# Mutating a minibinder against a Fido domain

The target is a Fido domain-containing protein from Bacteroidota.

Target sequence: MQLMDATKIEALVAEFRLRSKGMIDFGKYSYYAITHHSTSIEGSTLTESQVVNLLEYGKPATNKPFDHHLMVVDHFHALQFVVEEAEKKRELSPGFIQEMNALVMKNTGGVVNTVLGNYNIAAGEFRLGTVRAGTRTFPDYKKVPEMVAQLCREVNEKLKVVQTFEEKSNLAFHVHFQLVSIHPFGDGNGRTSRLLMNYIQAFFGLPLSIVFQQDRIRYINALEASRTKAIEKPFYDFMYSQYSKFLKKEIARLK

Starting binder sequence: MSEEDREDERELAELRREANELIKLADGADGEEKERLLEQMIVLMPRFLALKDRQERRRRRRKDQ

Predicted starting complex, target first:
Amino acid sequence: MQLMDATKIEALVAEFRLRSKGMIDFGKYSYYAITHHSTSIEGSTLTESQVVNLLEYGKPATNKPFDHHLMVVDHFHALQFVVEEAEKKRELSPGFIQEMNALVMKNTGGVVNTVLGNYNIAAGEFRLGTVRAGTRTFPDYKKVPEMVAQLCREVNEKLKVVQTFEEKSNLAFHVHFQLVSIHPFGDGNGRTSRLLMNYIQAFFGLPLSIVFQQDRIRYINALEASRTKAIEKPFYDFMYSQYSKFLKKEIARLK
Amino acid sequence: MSEEDREDERELAELRREANELIKLADGADGEEKERLLEQMIVLMPRFLALKDRQERRRRRRKDQ
């Protein structure tokens, strides 16, 4: 079942590449869609058409908060950054992940003052305290630097050895799951984790995947199912379904 | 934090307040009034982003020294 599903998605990737060959503006509109969905999951209220108007024409939405516009602009810039660095084959490091988060939080982040000290979310600094997401308790902030460093070492080794579409895609989904579960920042963890997934995909020349904002509840459920079972398969199954859905949508747009 | 940084923070706060007021006014307007308010927002947003960029460049220079 899992192997057959990856085979079908690999065929969609081949079709996508064939139909997108020579399309000058294609990547730009894919980036608009990725930006819209990733920021909407995190609370931006701009519609997809409002995101396109903002990024393409510089036209703000008249009925949406200014900070939601800033979320969109920041994510688009961060997406371009990670794709550019992936094309250069930049090695993963805690500092690189912190740069991703700093870009995501550039215009909506700031210094957080705590009894444990101050840290600057807009500069990509790791959190100094407990962060809550519903009932989930995230790792102790003191462990975060080493957990991120270990993730980077593991991913860098795997980048040298993975060969198949499935291995490469599973690595992208793995790093997404691991980073969002470490939850290293005071804010922007979801967007940064999805950008890290996109970095891996771009590193291997794969089409970028997304999580559709209308599937946000399924996304949260897939994360929790994998955490409860201590196995990443439920999350991978969800992410493959999203990859298939996005590739089909993008292929249809090219026809 | 330098005096330049504090000055930038004050201007950023003013621009953020102005942007949210323009959004509110434009939402309640139509026709030529709405277009005029949109033009002010189009000018305001690049100013905000440019100040954030300048602030970040200044921060990076200090860290690298």

All structures and binding effects described here are computed, and none has been measured.

## M45L and D53A

In the binder's second helix, M45 rests against target L54, F66 and H69, and D53 forms a salt bridge with target K106. The M45L/D53A variant is predicted to lose much of its affinity, so the starting design remains the parent sequence, on which each variant is built.

No reliable binding pose emerges. Alanine cannot form the salt bridge, and branched leucine may fit less well than flexible methionine.

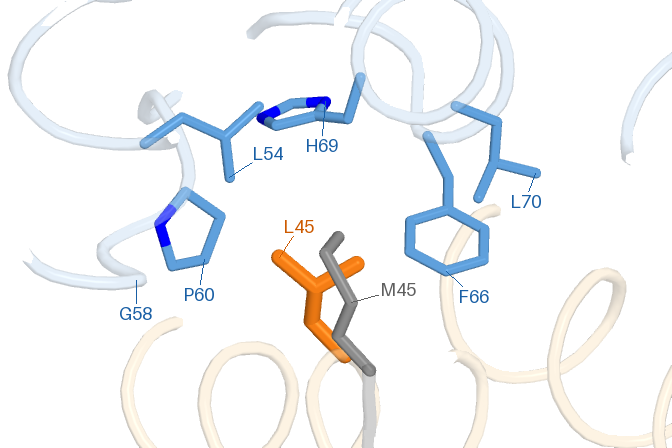
M45L near target L54, F66 and H69, with the old side chain gray, the new one orange and target residues blue. Only one of the repeated predictions is pictured each time, with dashes for its possible hydrogen bonds; a bond that most other predictions lack is treated as absent in the text.

## D53E and R59M

Binder D53 pairs with target K106, while R59, farther along the second helix, grazes target N120. Predicted affinity following D53E and R59M turns out lower, and neither is kept.

E53 preserves the salt bridge, but M59 makes no lasting contact. The cost could come from the longer acid or the missing arginine.

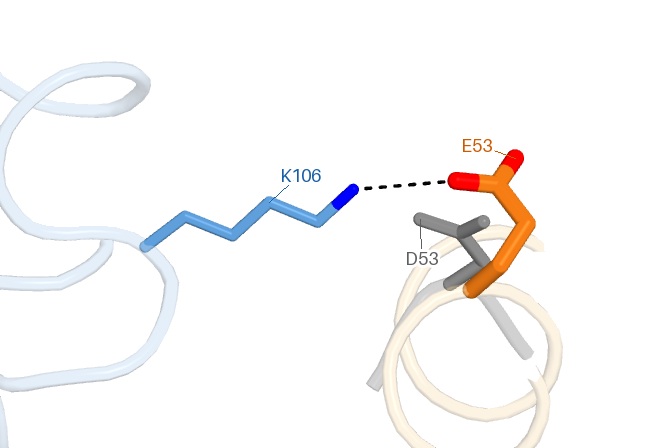
D53E beside target K106.

## L38F and L49F

In the second helix, binder L38 contacts target T62, and L49 brushes target L70, V73 and N107. These mutations likely make a looser binder in the prediction, so the parent sequence stays.

F38 lies against target K59 and P60 instead of T62, and F49 engages the residues that leucine only brushed. Binder M41 gains target F66, while M45 loses target H69. One ring may disturb the fit more than the other helps it.

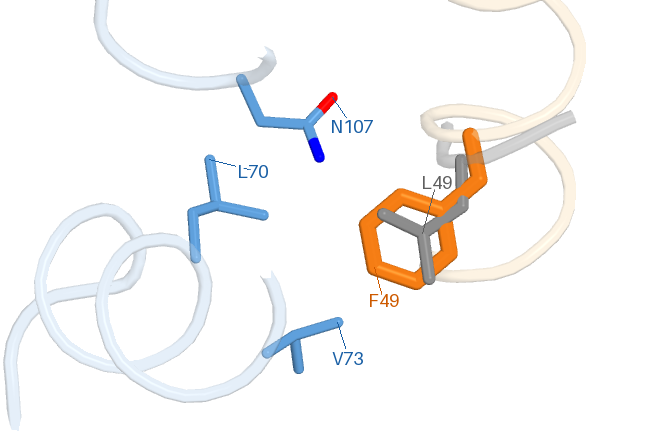
L49F beside target L70, V73 and N107.

## A26L and R59V

Binder A26, in the first helix, sits against T62 in a target loop, and binder R59 lightly touches target N120. The A26L/R59V variant is expected to lose affinity sharply and is discarded.

The complex has no dependable pose. Leucine may crowd a space suited to alanine, though valine, a poor helix former, could also contribute.

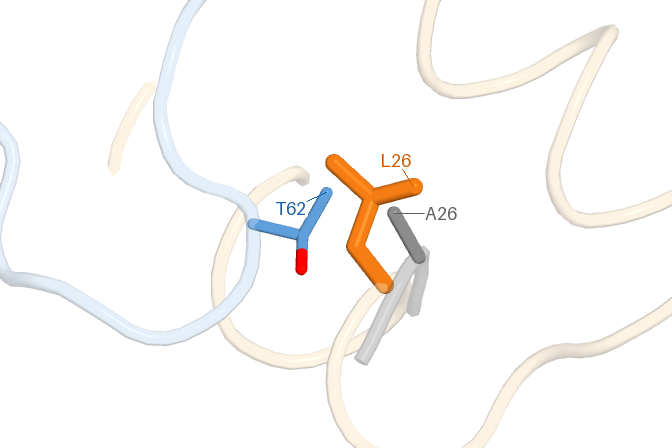
A26L beside target T62.

## D27Y and L44R

Binder D27, in the first helix, contacts target N63, and L44, in the second, skims target F66. Computed affinity following D27Y and L44R turns out far lower, leaving the parent sequence unchanged.

The binder cannot be placed with confidence. Tyrosine may be too bulky beside the loop, and arginine brings a charge toward a hydrophobic patch.

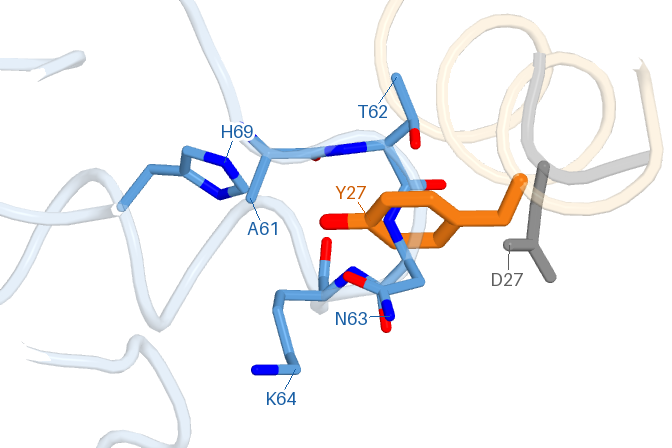
D27Y laid onto the parent's pose, near target T62, N63 and K64.

## N20R and K34R

Binder N20, in the first helix, hydrogen-bonds to the backbone of target F66, and K34, in the second, leans on target T62. N20R and K34R likely make the modelled binder much looser, and both are dropped.

No convincing pose is found. A backbone hydrogen bond demands a precise distance, which the much longer arginine at position 20 may be unable to match.

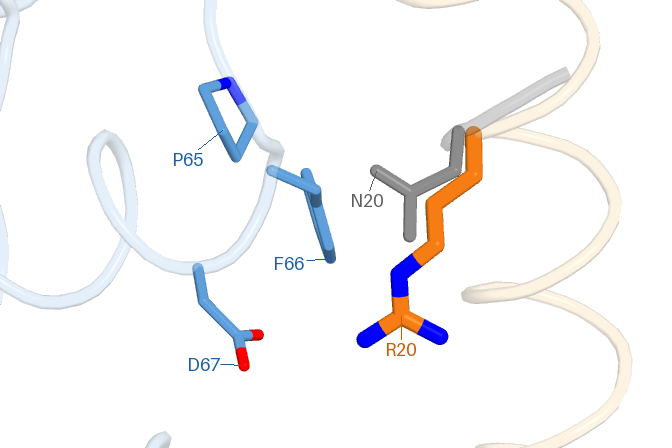
N20R laid onto the parent's pose, near target P65, F66 and D67.

## D27E and E56P

Binder D27 touches target N63, whereas E56, in the second helix, has no persistent partner. The D27E/E56P variant is predicted to suffer a large loss of affinity and is set aside.

Its placement is uncertain. Proline lacks the backbone NH that a helix needs, so it could do harm even away from the target. The effect of E27 cannot be separated from this.

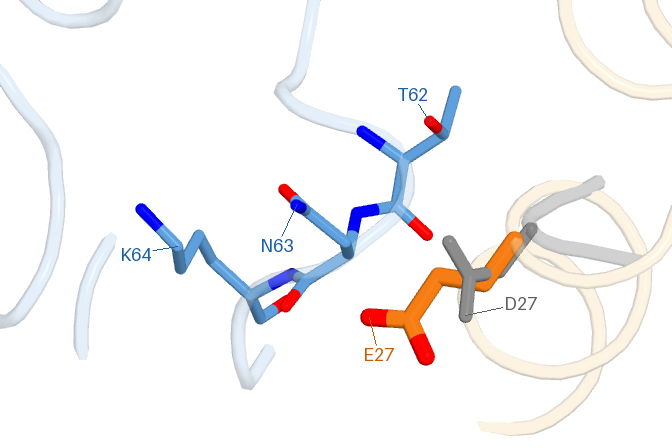
D27E laid onto the parent's pose, near target T62, N63 and K64.

## I42Y and D53E

In the second helix, binder I42 just reaches target G58 and P60, and D53 pairs with target K106. Modelled affinity following I42Y and D53E turns out much lower, so the parent sequence stands.

There is no trustworthy pose. Because E53 retains its salt bridge in the D53E/R59M variant, the large tyrosine beside the target loop is the likelier cause.

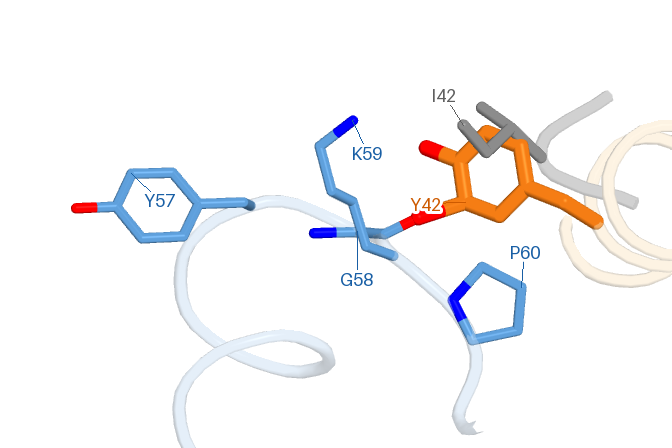
I42Y near target G58, K59 and P60.

## K34R and L38N

Binder K34 and L38, a helical turn apart, both contact target T62. K34R and L38N likely yield a far looser binder in the model, and neither is retained.

R34 still meets T62, but N38 only grazes target P60 and T62. Binder M41 and I42 gain target F66 and K59, respectively, while A26 loses T62. A short polar side chain probably covers this loop less well than leucine does.

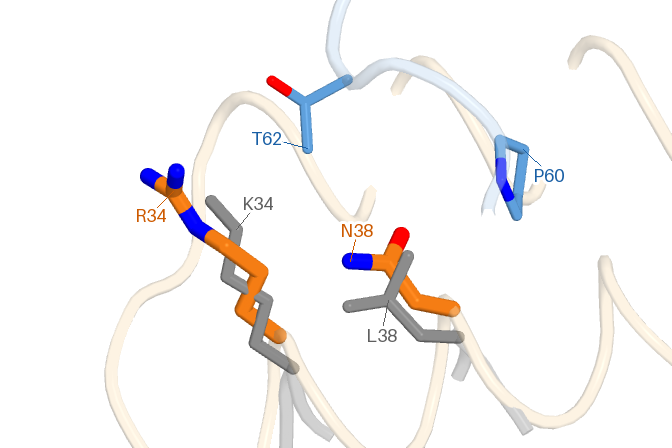
L38N and K34R beside target P60 and T62.

## A26F and E56M

Binder A26 nestles against target T62, while E56 has no regular contact. The A26F/E56M variant is expected to lose a great deal of affinity and goes no further.

F26 still touches T62, M56 brushes target K106, and binder L44 gains target F66. However, binder N20 loses its hydrogen bond to the F66 backbone, and D27 loses target N63. The ring may be pushing the first helix away from its partners.

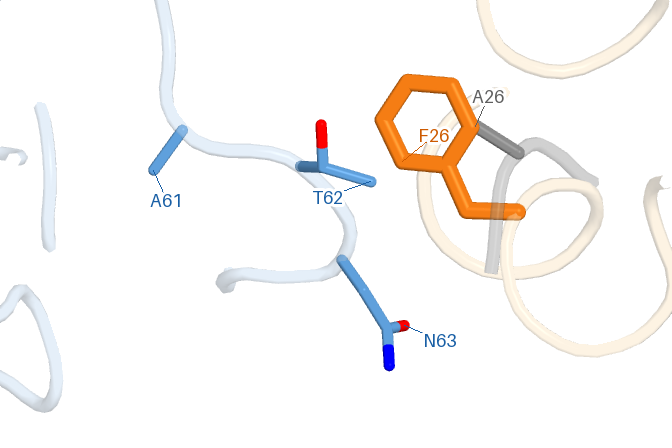
A26F near target A61, T62 and N63, with the old binder laid onto the new pose.

## D27Y and D53W

Binder D27 meets target N63, and D53 is the acidic partner of target K106. Predicted affinity following D27Y and D53W turns out far lower, and the parent sequence is kept.

No well-defined pose results. Tryptophan removes the charge pair, and both aromatic groups need much more room than aspartate, so either could be responsible.

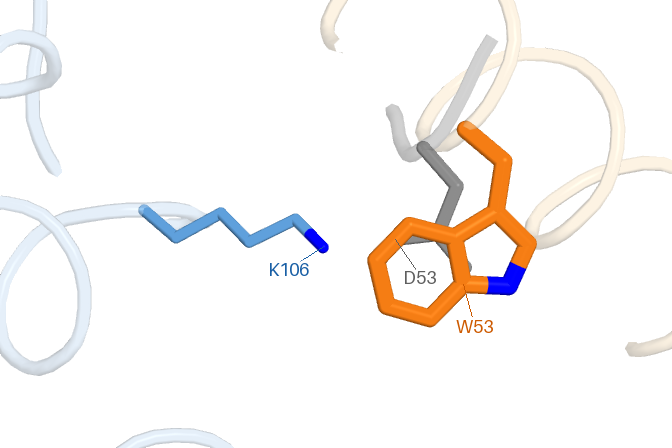
D53W laid onto the parent's pose, beside target K106.

## I23K and K34H

Binder I23, in the first helix, fits against target T62, N63, K64 and F66, and K34 also touches T62. I23K and K34H likely loosen the modelled binding greatly, so both are left behind.

The prediction settles on no reliable pose. Burying a lysine charge where isoleucine meets an aromatic ring is probably costly, although H34 may share the blame.

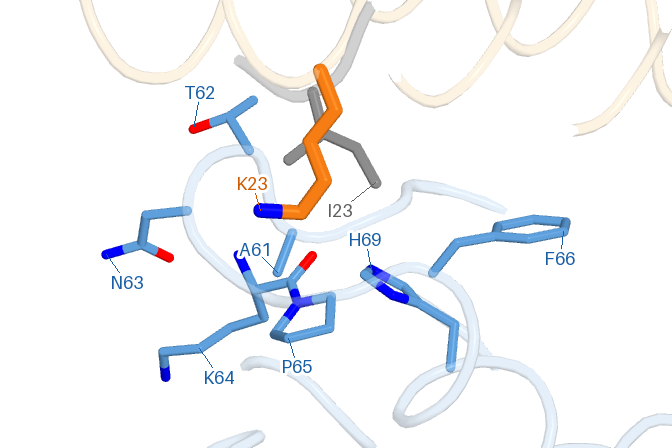
I23K laid onto the parent's pose, near target T62, N63, K64 and F66.

## D27N and L49F

Binder D27 contacts target N63, and L49 only skims target L70, V73 and N107. The D27N/L49F variant is predicted to gain affinity and becomes the parent sequence.

N27 keeps the N63 contact, with a similar shape but no charge, and F49 settles against all three of leucine's neighbors. Binder E56 gains a salt bridge to target K106 and R59 reaches target A123, while M45 loses target H69.

The ring plausibly fills space that leucine leaves open. Since L49F also appears in the weaker-predicted L38F variant, its partner mutation seems to matter, and neither change earns sole credit here.

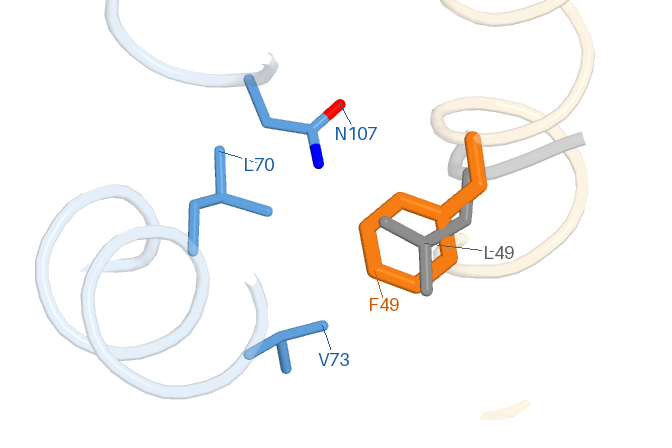
L49F beside target L70, V73 and N107.

## L38I and M41I

In the new parent sequence, binder L38 contacts target P60 and T62, and M41, one turn along, contacts P60. Computed affinity following L38I and M41I turns out higher, and both join D27N and L49F in the parent sequence.

I38 adds target K59 to its contacts, and I41 stays on P60. Binder K52 shifts its hydrogen bond from the backbone of target K106 to that of G109, and F49 loses target V73. The compact, branched isoleucines may fit the loop more snugly, though their contributions are not separated.

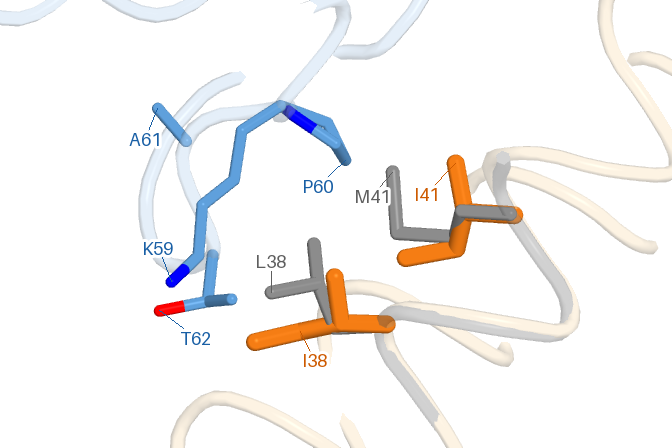
L38I and M41I beside target K59, P60 and T62.

## N20S and I23Q

Binder N20 hydrogen-bonds to the backbone of target F66, and I23 now rests on target T62 and F66. N20S and I23Q likely make the binder far looser than the parent sequence in the prediction, and neither is adopted.

No credible pose is obtained. Serine may be too short for the hydrogen bond, and glutamine puts a polar group into a hydrophobic contact.

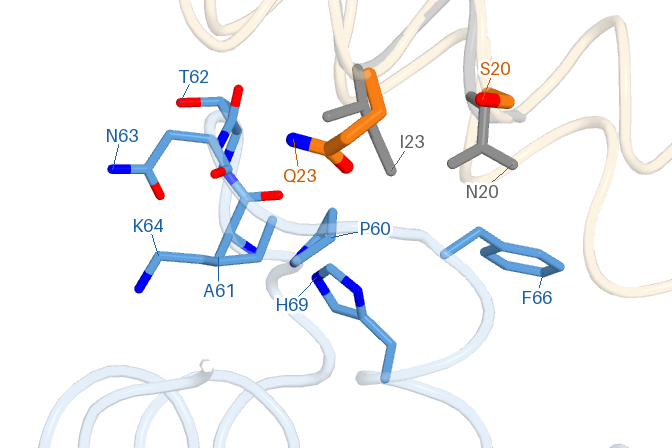
I23Q and N20S laid onto the parent's pose, near target T62, K64 and F66.

## The design with D27N, L38I, M41I and L49F

The best design carries these four mutations. It is predicted to bind far better than the starting binder, with a confidently modelled interface.

Final binder sequence: MSEEDREDERELAELRREANELIKLANGADGEEKERLIEQIIVLMPRFFALKDRQERRRRRRKDQ

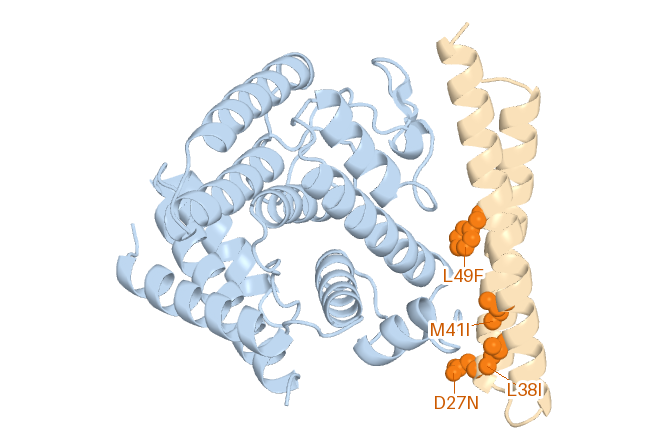
The final complex, with the target pale blue, the binder pale orange and side chains that differ from the start as orange spheres.

## What the predictions favor

The predictions favor hydrophobic side chains around target F66, supplied by binder A19, I23, M45 and F48, with F48 and F49 covering target L70 and N107. Along the target loop from K59 to N63, they favor a close fit: small A26, neutral N27, K34, and isoleucines at binder positions 38, 41 and 42.

Polar contacts complete the interface. Binder R16 pairs with target D67 and hydrogen-bonds to the N107 backbone, N20 and K52 reach the backbones of target F66 and G109, and D53 pairs with target K106.

Because every variant changes two residues, the cautions are inferences. The predictions argue against bulky residues at binder position 26, aromatic rings at 27, 38 and 42, polar or charged groups at 23 and 38, replacing N20 or D53, and proline within a helix.